Biochemist: The target is a DUF4254 domain-containing protein, and the site is a mostly helical surface with adjoining loops. The binder is an antibody Fv.

Target sequence: MNPTNATSGNDELEAAVSHLWREYEQAPFPAGLRGAERADIDLVLLDADIAGCVSTWLSRGGSLDDWRRGVLHRRITDLDRILPVLGAMDDAPYWQRLHRLSCLVSGVDPRPTK

Starting binder: VH: QVQLQESGPGLVKPSETLSLTCTVSGFSIRHNHWHWVRQAPGKGLEWLGVINVSIGPYYNTPFTSRLTISVDTSKNQFSLKLSSVTAADTAVYYCARMSPLGEDHWGQGTLVTVSS VL: EIVLTQSPDFQSVTPKEKVTITCRASQSISNFLHWYQQKPDQSPKLLIKHASQSVSGIPSRFSGSGSGTDFTLTINSLEAEDAATYYCQQDLNTPYTFGQGTKLEIK

Here is the predicted structure of the unmutated complex.
Amino acid sequence: MNPTNATSGNDELEAAVSHLWREYEQAPFPAGLRGAERADIDLVLLDADIAGCVSTWLSRGGSLDDWRRGVLHRRITDLDRILPVLGAMDDAPYWQRLHRLSCLVSGVDPRPTK
Amino acid sequence: QVQLQESGPGLVKPSETLSLTCTVSGFSIRHNHWHWVRQAPGKGLEWLGVINVSIGPYYNTPFTSRLTISVDTSKNQFSLKLSSVTAADTAVYYCARMSPLGEDHWGQGTLVTVSS
Amino acid sequence: EIVLTQSPDFQSVTPKEKVTITCRASQSISNFLHWYQQKPDQSPKLLIKHASQSVSGIPSRFSGSGSGTDFTLTINSLEAEDAATYYCQQDLNTPYTFGQGTKLEIK
Repeated sequence: MNPTNATSGNDELEAAVSHLWREYEQAPFPAGLRGAERADIDLVLLDADIAGCVSTWLSRGGSLDDWRRGVLHRRITDLDRILPVLGAMDDAPYWQRLHRLSCLVSGVDPRPTK
Repeated sequence: QVQLQESGPGLVKPSETLSLTCTVSGFSIRHNHWHWVRQAPGKGLEWLGVINVSIGPYYNTPFTSRLTISVDTSKNQFSLKLSSVTAADTAVYYCARMSPLGEDHWGQGTLVTVSS
Repeated sequence: EIVLTQSPDFQSVTPKEKVTITCRASQSISNFLHWYQQKPDQSPKLLIKHASQSVSGIPSRFSGSGSGTDFTLTINSLEAEDAATYYCQQDLNTPYTFGQGTKLEIK
């Protein structure tokens, strides 16, 4: 009995997100960044909002509610603003993984229209 | 520590606009998501909506045509306006930071009565 | 929207007894179910988050269980101060919703 279905592309997406999510969960928050801001963005809150969106998306089988979809789109914009200004001690791989997760969950890197 | 306090008129006439303000102290309103919840006398809790400074508001479906939630960052306040009120809008109104990932913070609530 | 149905609506309870309150969701909400306590003339207070996770400052006699559609709040050895109305709440999908409440009174 082999699974085949019209959702095989979504299954691959969920698997990719799940894989990166497990890496995210195992990575500690960069200790030097607690209370820090980059480009006027609170990094702890940026991290928490994205993690909440990704975990919810996984729990819903590949979707978000309207509010979280708006949060995610805004936070992708925020990531685009902080990534170029991260310093050597800011753990760029941590934020690059969050960026990748965000883009996968929101679709093939769409930008928010609102 | 974070504290929230509702303020506004306790009595509103039918068809007019109910207007409330939540003053946040101990934390910047620019951070987090800020909620309004209400409770009619003897009834359960009803979620009205949420706002974030950078994202804007989101409203519970029955209220989309009557409800406005807004933020005043200079006063560290967020507000609720509910237009065209009826007796069914009589309730205790709560402002809250509902964050099951972190600490919950609720105002004490304010009763608004809709009566002529 | 996701409807949360609590049971019972009202329960008269004896101190020191174990009390259970149930919440059933109209569709799966995974563990995105939270429990609140509301005493008369007070704002709601978070008791249990994400179905079963403890909240700082809440007595250990409060516990939660379940996932998906069926959830339970348990009070192990009821105290007099636990007389209150209890609400379940979901935040998996907008609009966020509360159950209708369960009022506990002391016999």

How do they meet?

Structural biologist: All structures and outcomes here are computed, and no experiment supports them. H: and L: mark the binder's heavy and light chains, numbered sequentially; target residues have no prefix. H:His33 hydrogen-bonds to Asp49 and joins CDR-H2 around Trp67, while CDR-L3 engages Arg60, Asp65 and Arg68. Each mutant is compared with the template, the best design so far.

Biochemist: What about H:histidine 31 to isoleucine, H:asparagine 52 to valine and L:tyrosine 96 to aspartate?

Structural biologist: That mutant is a poorer predicted binder, with no reliable pose. In the template, H:His31 grazes Leu45, H:Asn52 rests on Trp67 and L:Tyr96 hydrogen-bonds to Asp65. Aspartate might repel Asp65, but the changes aren't separated.

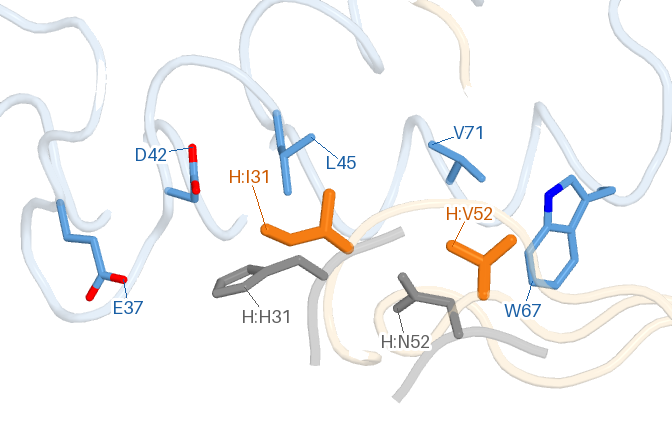
H:Ile31 and H:Val52 are overlaid on the template pose near Leu45 and Trp67, with old side chains gray, new ones orange and target residues blue. The close-ups each come from a single predicted structure, whose polar contacts are dashed; some don't hold up in repeat predictions, and the text doesn't count them.

Biochemist: And L:asparagine 93 to glutamine, in CDR-L3?

Structural biologist: It is predicted to be harmful. Asparagine hydrogen-bonds to Arg60 and touches Asp65. The longer amide may fit this template less well, though the mutant's placement is uncertain.

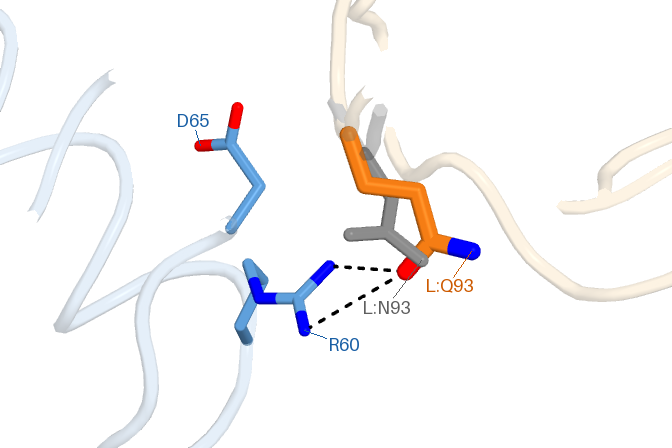
The change to L:Gln93 is shown with Arg60 and Asp65.

Biochemist: How about L:phenylalanine 32 to tyrosine, L:aspartate 91 to arginine and L:threonine 94 to aspartate?

Structural biologist: Together they give a poorer predicted binder that cannot be placed confidently. L:Phe32 normally lies against Thr56 and Ser59, L:Thr94 skims Asp65, and L:Asp91 forms a salt bridge with Arg68. Reversing that charge is one plausible cost.

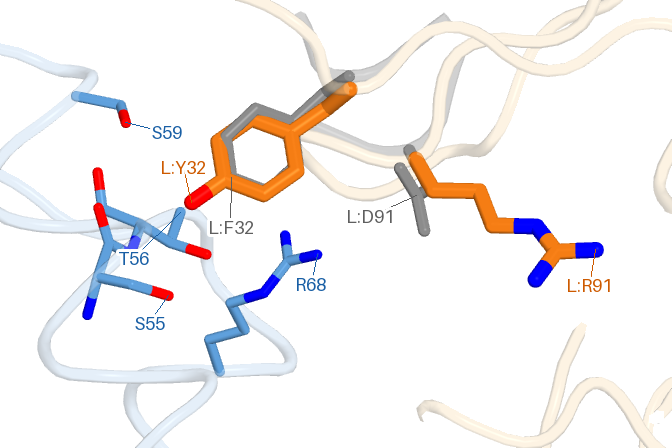
L:Tyr32 and L:Arg91 are overlaid on the template pose near Thr56, Ser59 and Arg68.

Biochemist: What of H:histidine 33 to phenylalanine, H:asparagine 52 to tryptophan and L:threonine 94 to arginine?

Structural biologist: The combination is predicted to be harmful, and its pose is unresolved. Phenylalanine cannot keep histidine's hydrogen bond to Asp49, and the larger side chains may crowd Trp67.

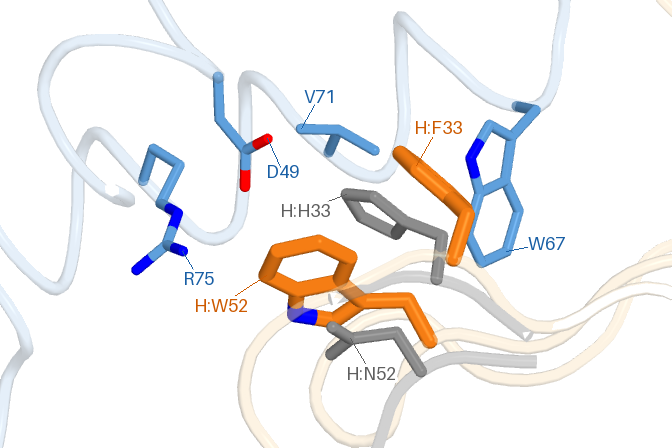
H:Phe33 and H:Trp52 are overlaid on the template pose beside Asp49 and Trp67.

Biochemist: And H:valine 50 to leucine, in CDR-H2?

Structural biologist: This is a poorer predicted binder, so the start remains the template. Valine sits against Trp67, perhaps with no room for another carbon, but there is no dependable pose to confirm it.

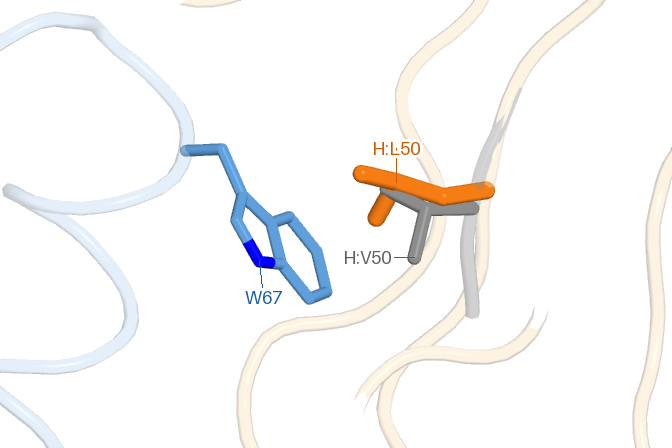
H:Leu50 is overlaid on the template pose beside Trp67.

Biochemist: What about H:histidine 31 to asparagine, H:proline 57 to alanine and L:asparagine 93 to aspartate?

Structural biologist: That is a better predicted binder and becomes the template. L:Asp93 turns the hydrogen bond with Arg60 into a salt bridge, though it lies near the similarly charged Asp65. H:Asn31 only brushes Leu45 and Arg75, and H:Ala57, like proline, hardly reaches Trp67. Elsewhere, H:Ile55 meets Gly70 and L:Ser30 hydrogen-bonds to Ser59. This mutant alone cannot apportion credit.

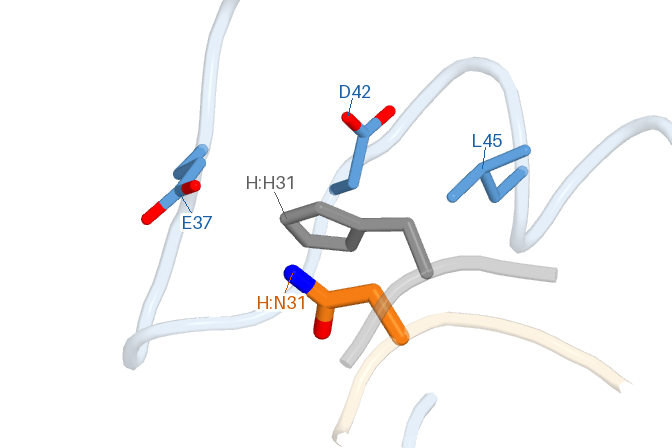
The change to H:Asn31 is shown with Glu37, Asp42 and Leu45.

Biochemist: And H:proline 100 to leucine, in CDR-H3?

Structural biologist: The change is predicted to be helpful and is kept. Proline makes no consistent contact, whereas leucine reaches Asp49, Arg68 and Val71, probably filling space between the helices. H:His33 gains a hydrogen bond to Trp67 and H:Leu101 meets Ala51, although the L:Ser30 and L:Tyr96 hydrogen bonds disappear.

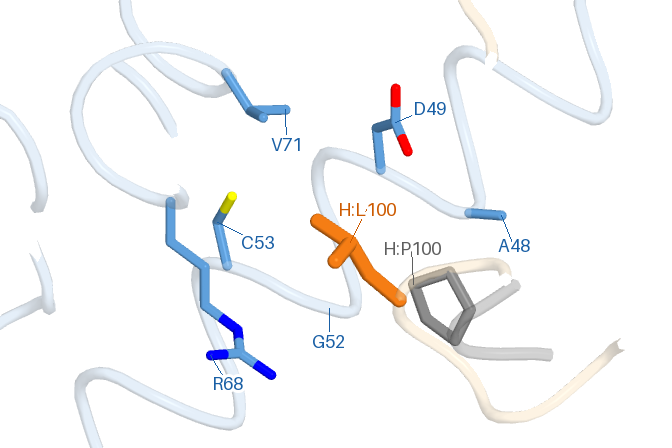
The change to H:Leu100 appears among Asp49, Arg68 and Val71.

Biochemist: What does H:asparagine 32 to tyrosine do in CDR-H1?

Structural biologist: It makes a poorer predicted binder. Tyrosine settles against Leu45, which asparagine only grazes, and the light chain gains hydrogen bonds. Losing the bond from H:His33 to Trp67 may outweigh those gains.

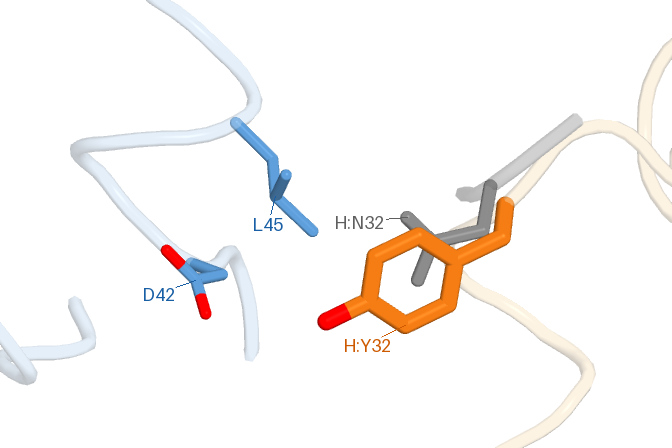
The change to H:Tyr32 is shown with Asp42 and Leu45.

Biochemist: How about H:asparagine 31 to histidine, H:histidine 33 to aspartate and L:leucine 92 to tyrosine?

Structural biologist: That is a far poorer predicted binder, without a trustworthy pose. In this template, H:Asn31 leans on Arg75 and hydrogen-bonds to it through its backbone, while L:Leu92 lies against Arg60. Those contacts may suffer, and H:Asp33 would put an acid beside Asp49.

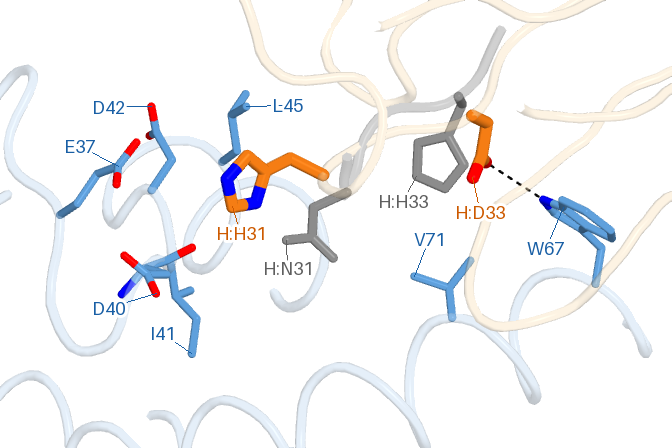
The changes to H:His31 and H:Asp33 are shown with Asp42, Leu45 and Trp67.

Biochemist: And H:asparagine 31 to histidine alone?

Structural biologist: By itself it is predicted to be very harmful. Histidine loses the hold on Arg75, merely brushing it and its surroundings, and H:His33 loses its bond to Trp67. The smaller amide seems to suit this edge of the site.

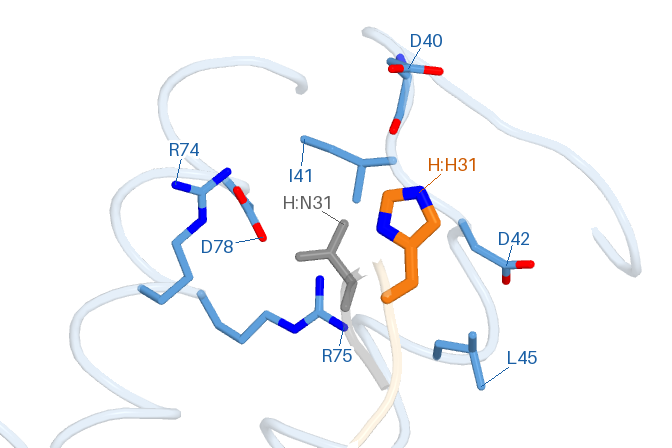
The change to H:His31 appears with Asp40, Asp42, Leu45 and Arg75.

Biochemist: What of H:leucine 101 to tyrosine, in CDR-H3?

Structural biologist: The result is a poorer predicted binder. Tyrosine keeps leucine's contacts with Ala48, Ala51 and Gly52 and adds hydrogen bonds to the target backbone, so local contacts don't explain it. The bond from H:His33 to Trp67 is again lost, which may matter.

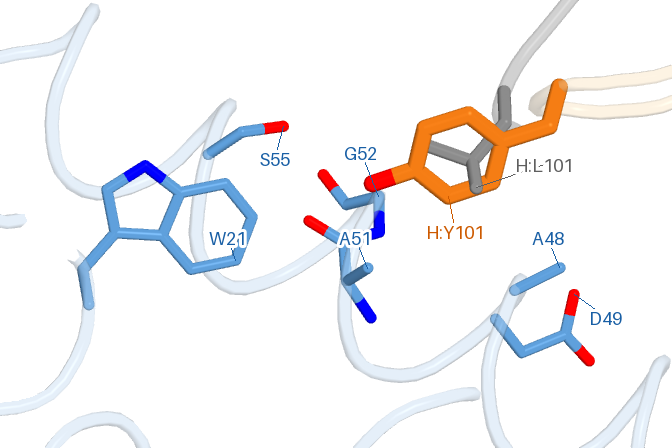
The change to H:Tyr101 is shown with Ala48, Ala51 and Gly52.

Biochemist: And H:histidine 33 to leucine, in CDR-H1?

Structural biologist: It is predicted to be strongly harmful, leaving no credible pose. Histidine nestles against Asp49, Trp67 and Val71 and hydrogen-bonds to Asp49 and Trp67. Leucine offers similar bulk, so the missing polar ring is the likely problem.

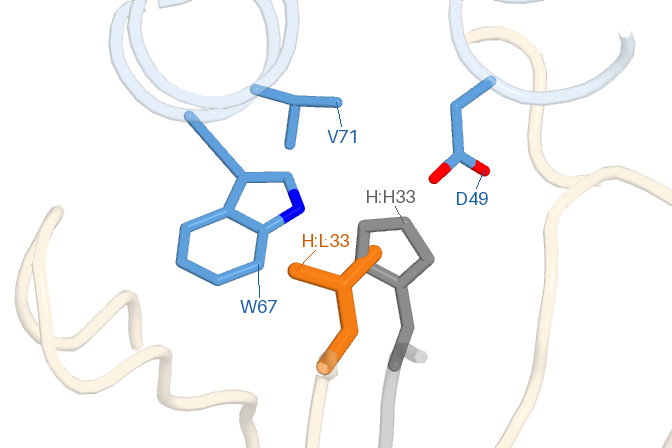
The change to H:Leu33 appears among Asp49, Trp67 and Val71.

Biochemist: What about L:aspartate 93 to glutamine?

Structural biologist: This mutant is a better predicted binder and becomes the template. Aspartate by now lacks its salt bridge but remains near Asp65. Glutamine plausibly relieves that repulsion, touching Asp65 and hydrogen-bonding to Arg60. L:Thr94 also gains a backbone hydrogen bond to Asp65 and contact with Trp67. Glutamine fares worse than asparagine in the starting design, but both the comparison and the background differ here.

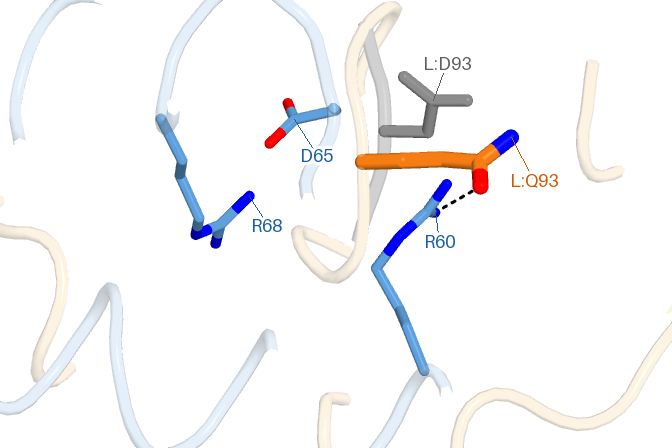
The change to L:Gln93 is shown with Arg60, Asp65 and Arg68.

Biochemist: And H:alanine 57 to proline, L:glutamine 93 to asparagine and L:threonine 94 to aspartate?

Structural biologist: They yield a much poorer predicted binder. L:Asn93 still bonds to Arg60, and H:Pro57 makes no lasting contact. L:Asp94 trades threonine's hydrogen bonds to Asp65 for a like-charge pairing, a likely but unisolated cause. H:His33 also loses its Trp67 bond, and H:Leu100 leaves Arg68.

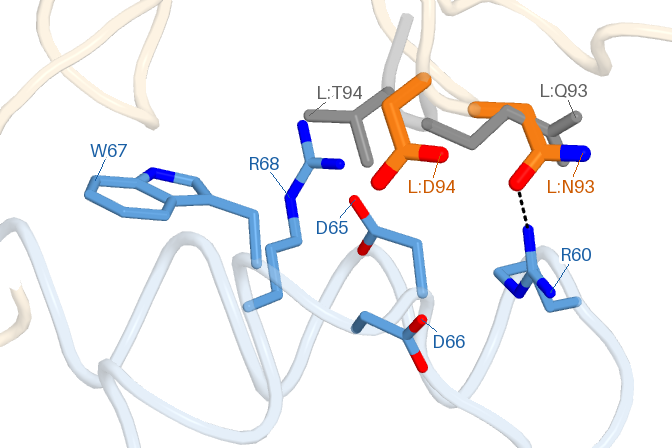
The changes to L:Asp94 and L:Asn93 appear with Arg60, Asp65 and Trp67.

Biochemist: What does H:asparagine 31 to isoleucine do?

Structural biologist: It is predicted to be very harmful, and no clear pose emerges. Asparagine only skims Asp40, Leu45 and Arg75 in this template, so contacts don't explain the size of the effect. A branched, nonpolar side chain might distort CDR-H1.

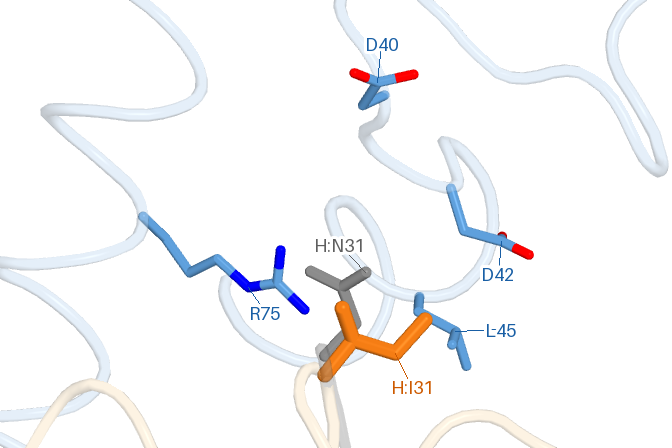
The change to H:Ile31 is shown with Asp40, Leu45 and Arg75.

Biochemist: Which design is best overall?

Structural biologist: The one carrying H:Asn31, H:Ala57, H:Leu100 and L:Gln93. It is a far better predicted binder than the start, with moderate confidence in its modelled interface.

Its sequence: VH: QVQLQESGPGLVKPSETLSLTCTVSGFSIRNNHWHWVRQAPGKGLEWLGVINVSIGAYYNTPFTSRLTISVDTSKNQFSLKLSSVTAADTAVYYCARMSLLGEDHWGQGTLVTVSS VL: EIVLTQSPDFQSVTPKEKVTITCRASQSISNFLHWYQQKPDQSPKLLIKHASQSVSGIPSRFSGSGSGTDFTLTINSLEAEDAATYYCQQDLQTPYTFGQGTKLEIK

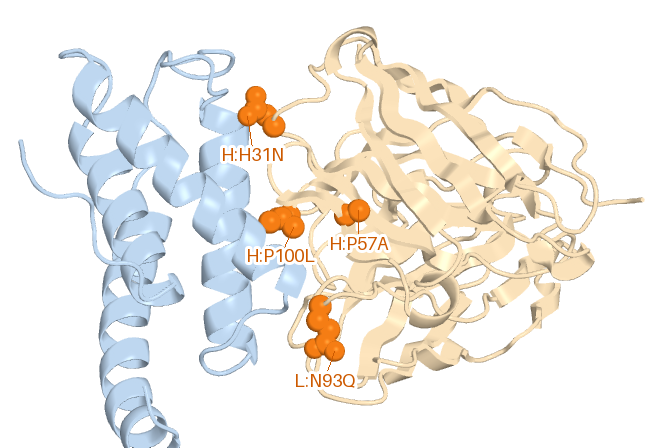
The whole complex shows the target in pale blue and the binder in pale orange, with side chains that differ from the start as orange spheres.

Biochemist: So what does this target want from a binder?

Structural biologist: The predictions favor surrounding Trp67 with H:His33, H:Val50, H:Asn52, H:Ile55 and H:Tyr58, with the histidine's polar ring bonding to both Asp49 and Trp67. They favor aliphatic side chains, H:Leu100 and H:Leu101, against the helix bearing Ala48 and Asp49, and a small amide, H:Asn31, near Arg75. In CDR-L3, they favor the neutral hydrogen-bonding residues L:Gln93 and L:Thr94 beside Arg60 and Asp65, with the L:Asp91 and L:Leu92 backbones holding Arg68. They argue against acids beside Asp65, extra bulk around Trp67, nonpolar replacements for H:Asn31 or H:His33, and tyrosine in place of H:Asn32 or H:Leu101, even where it adds contacts.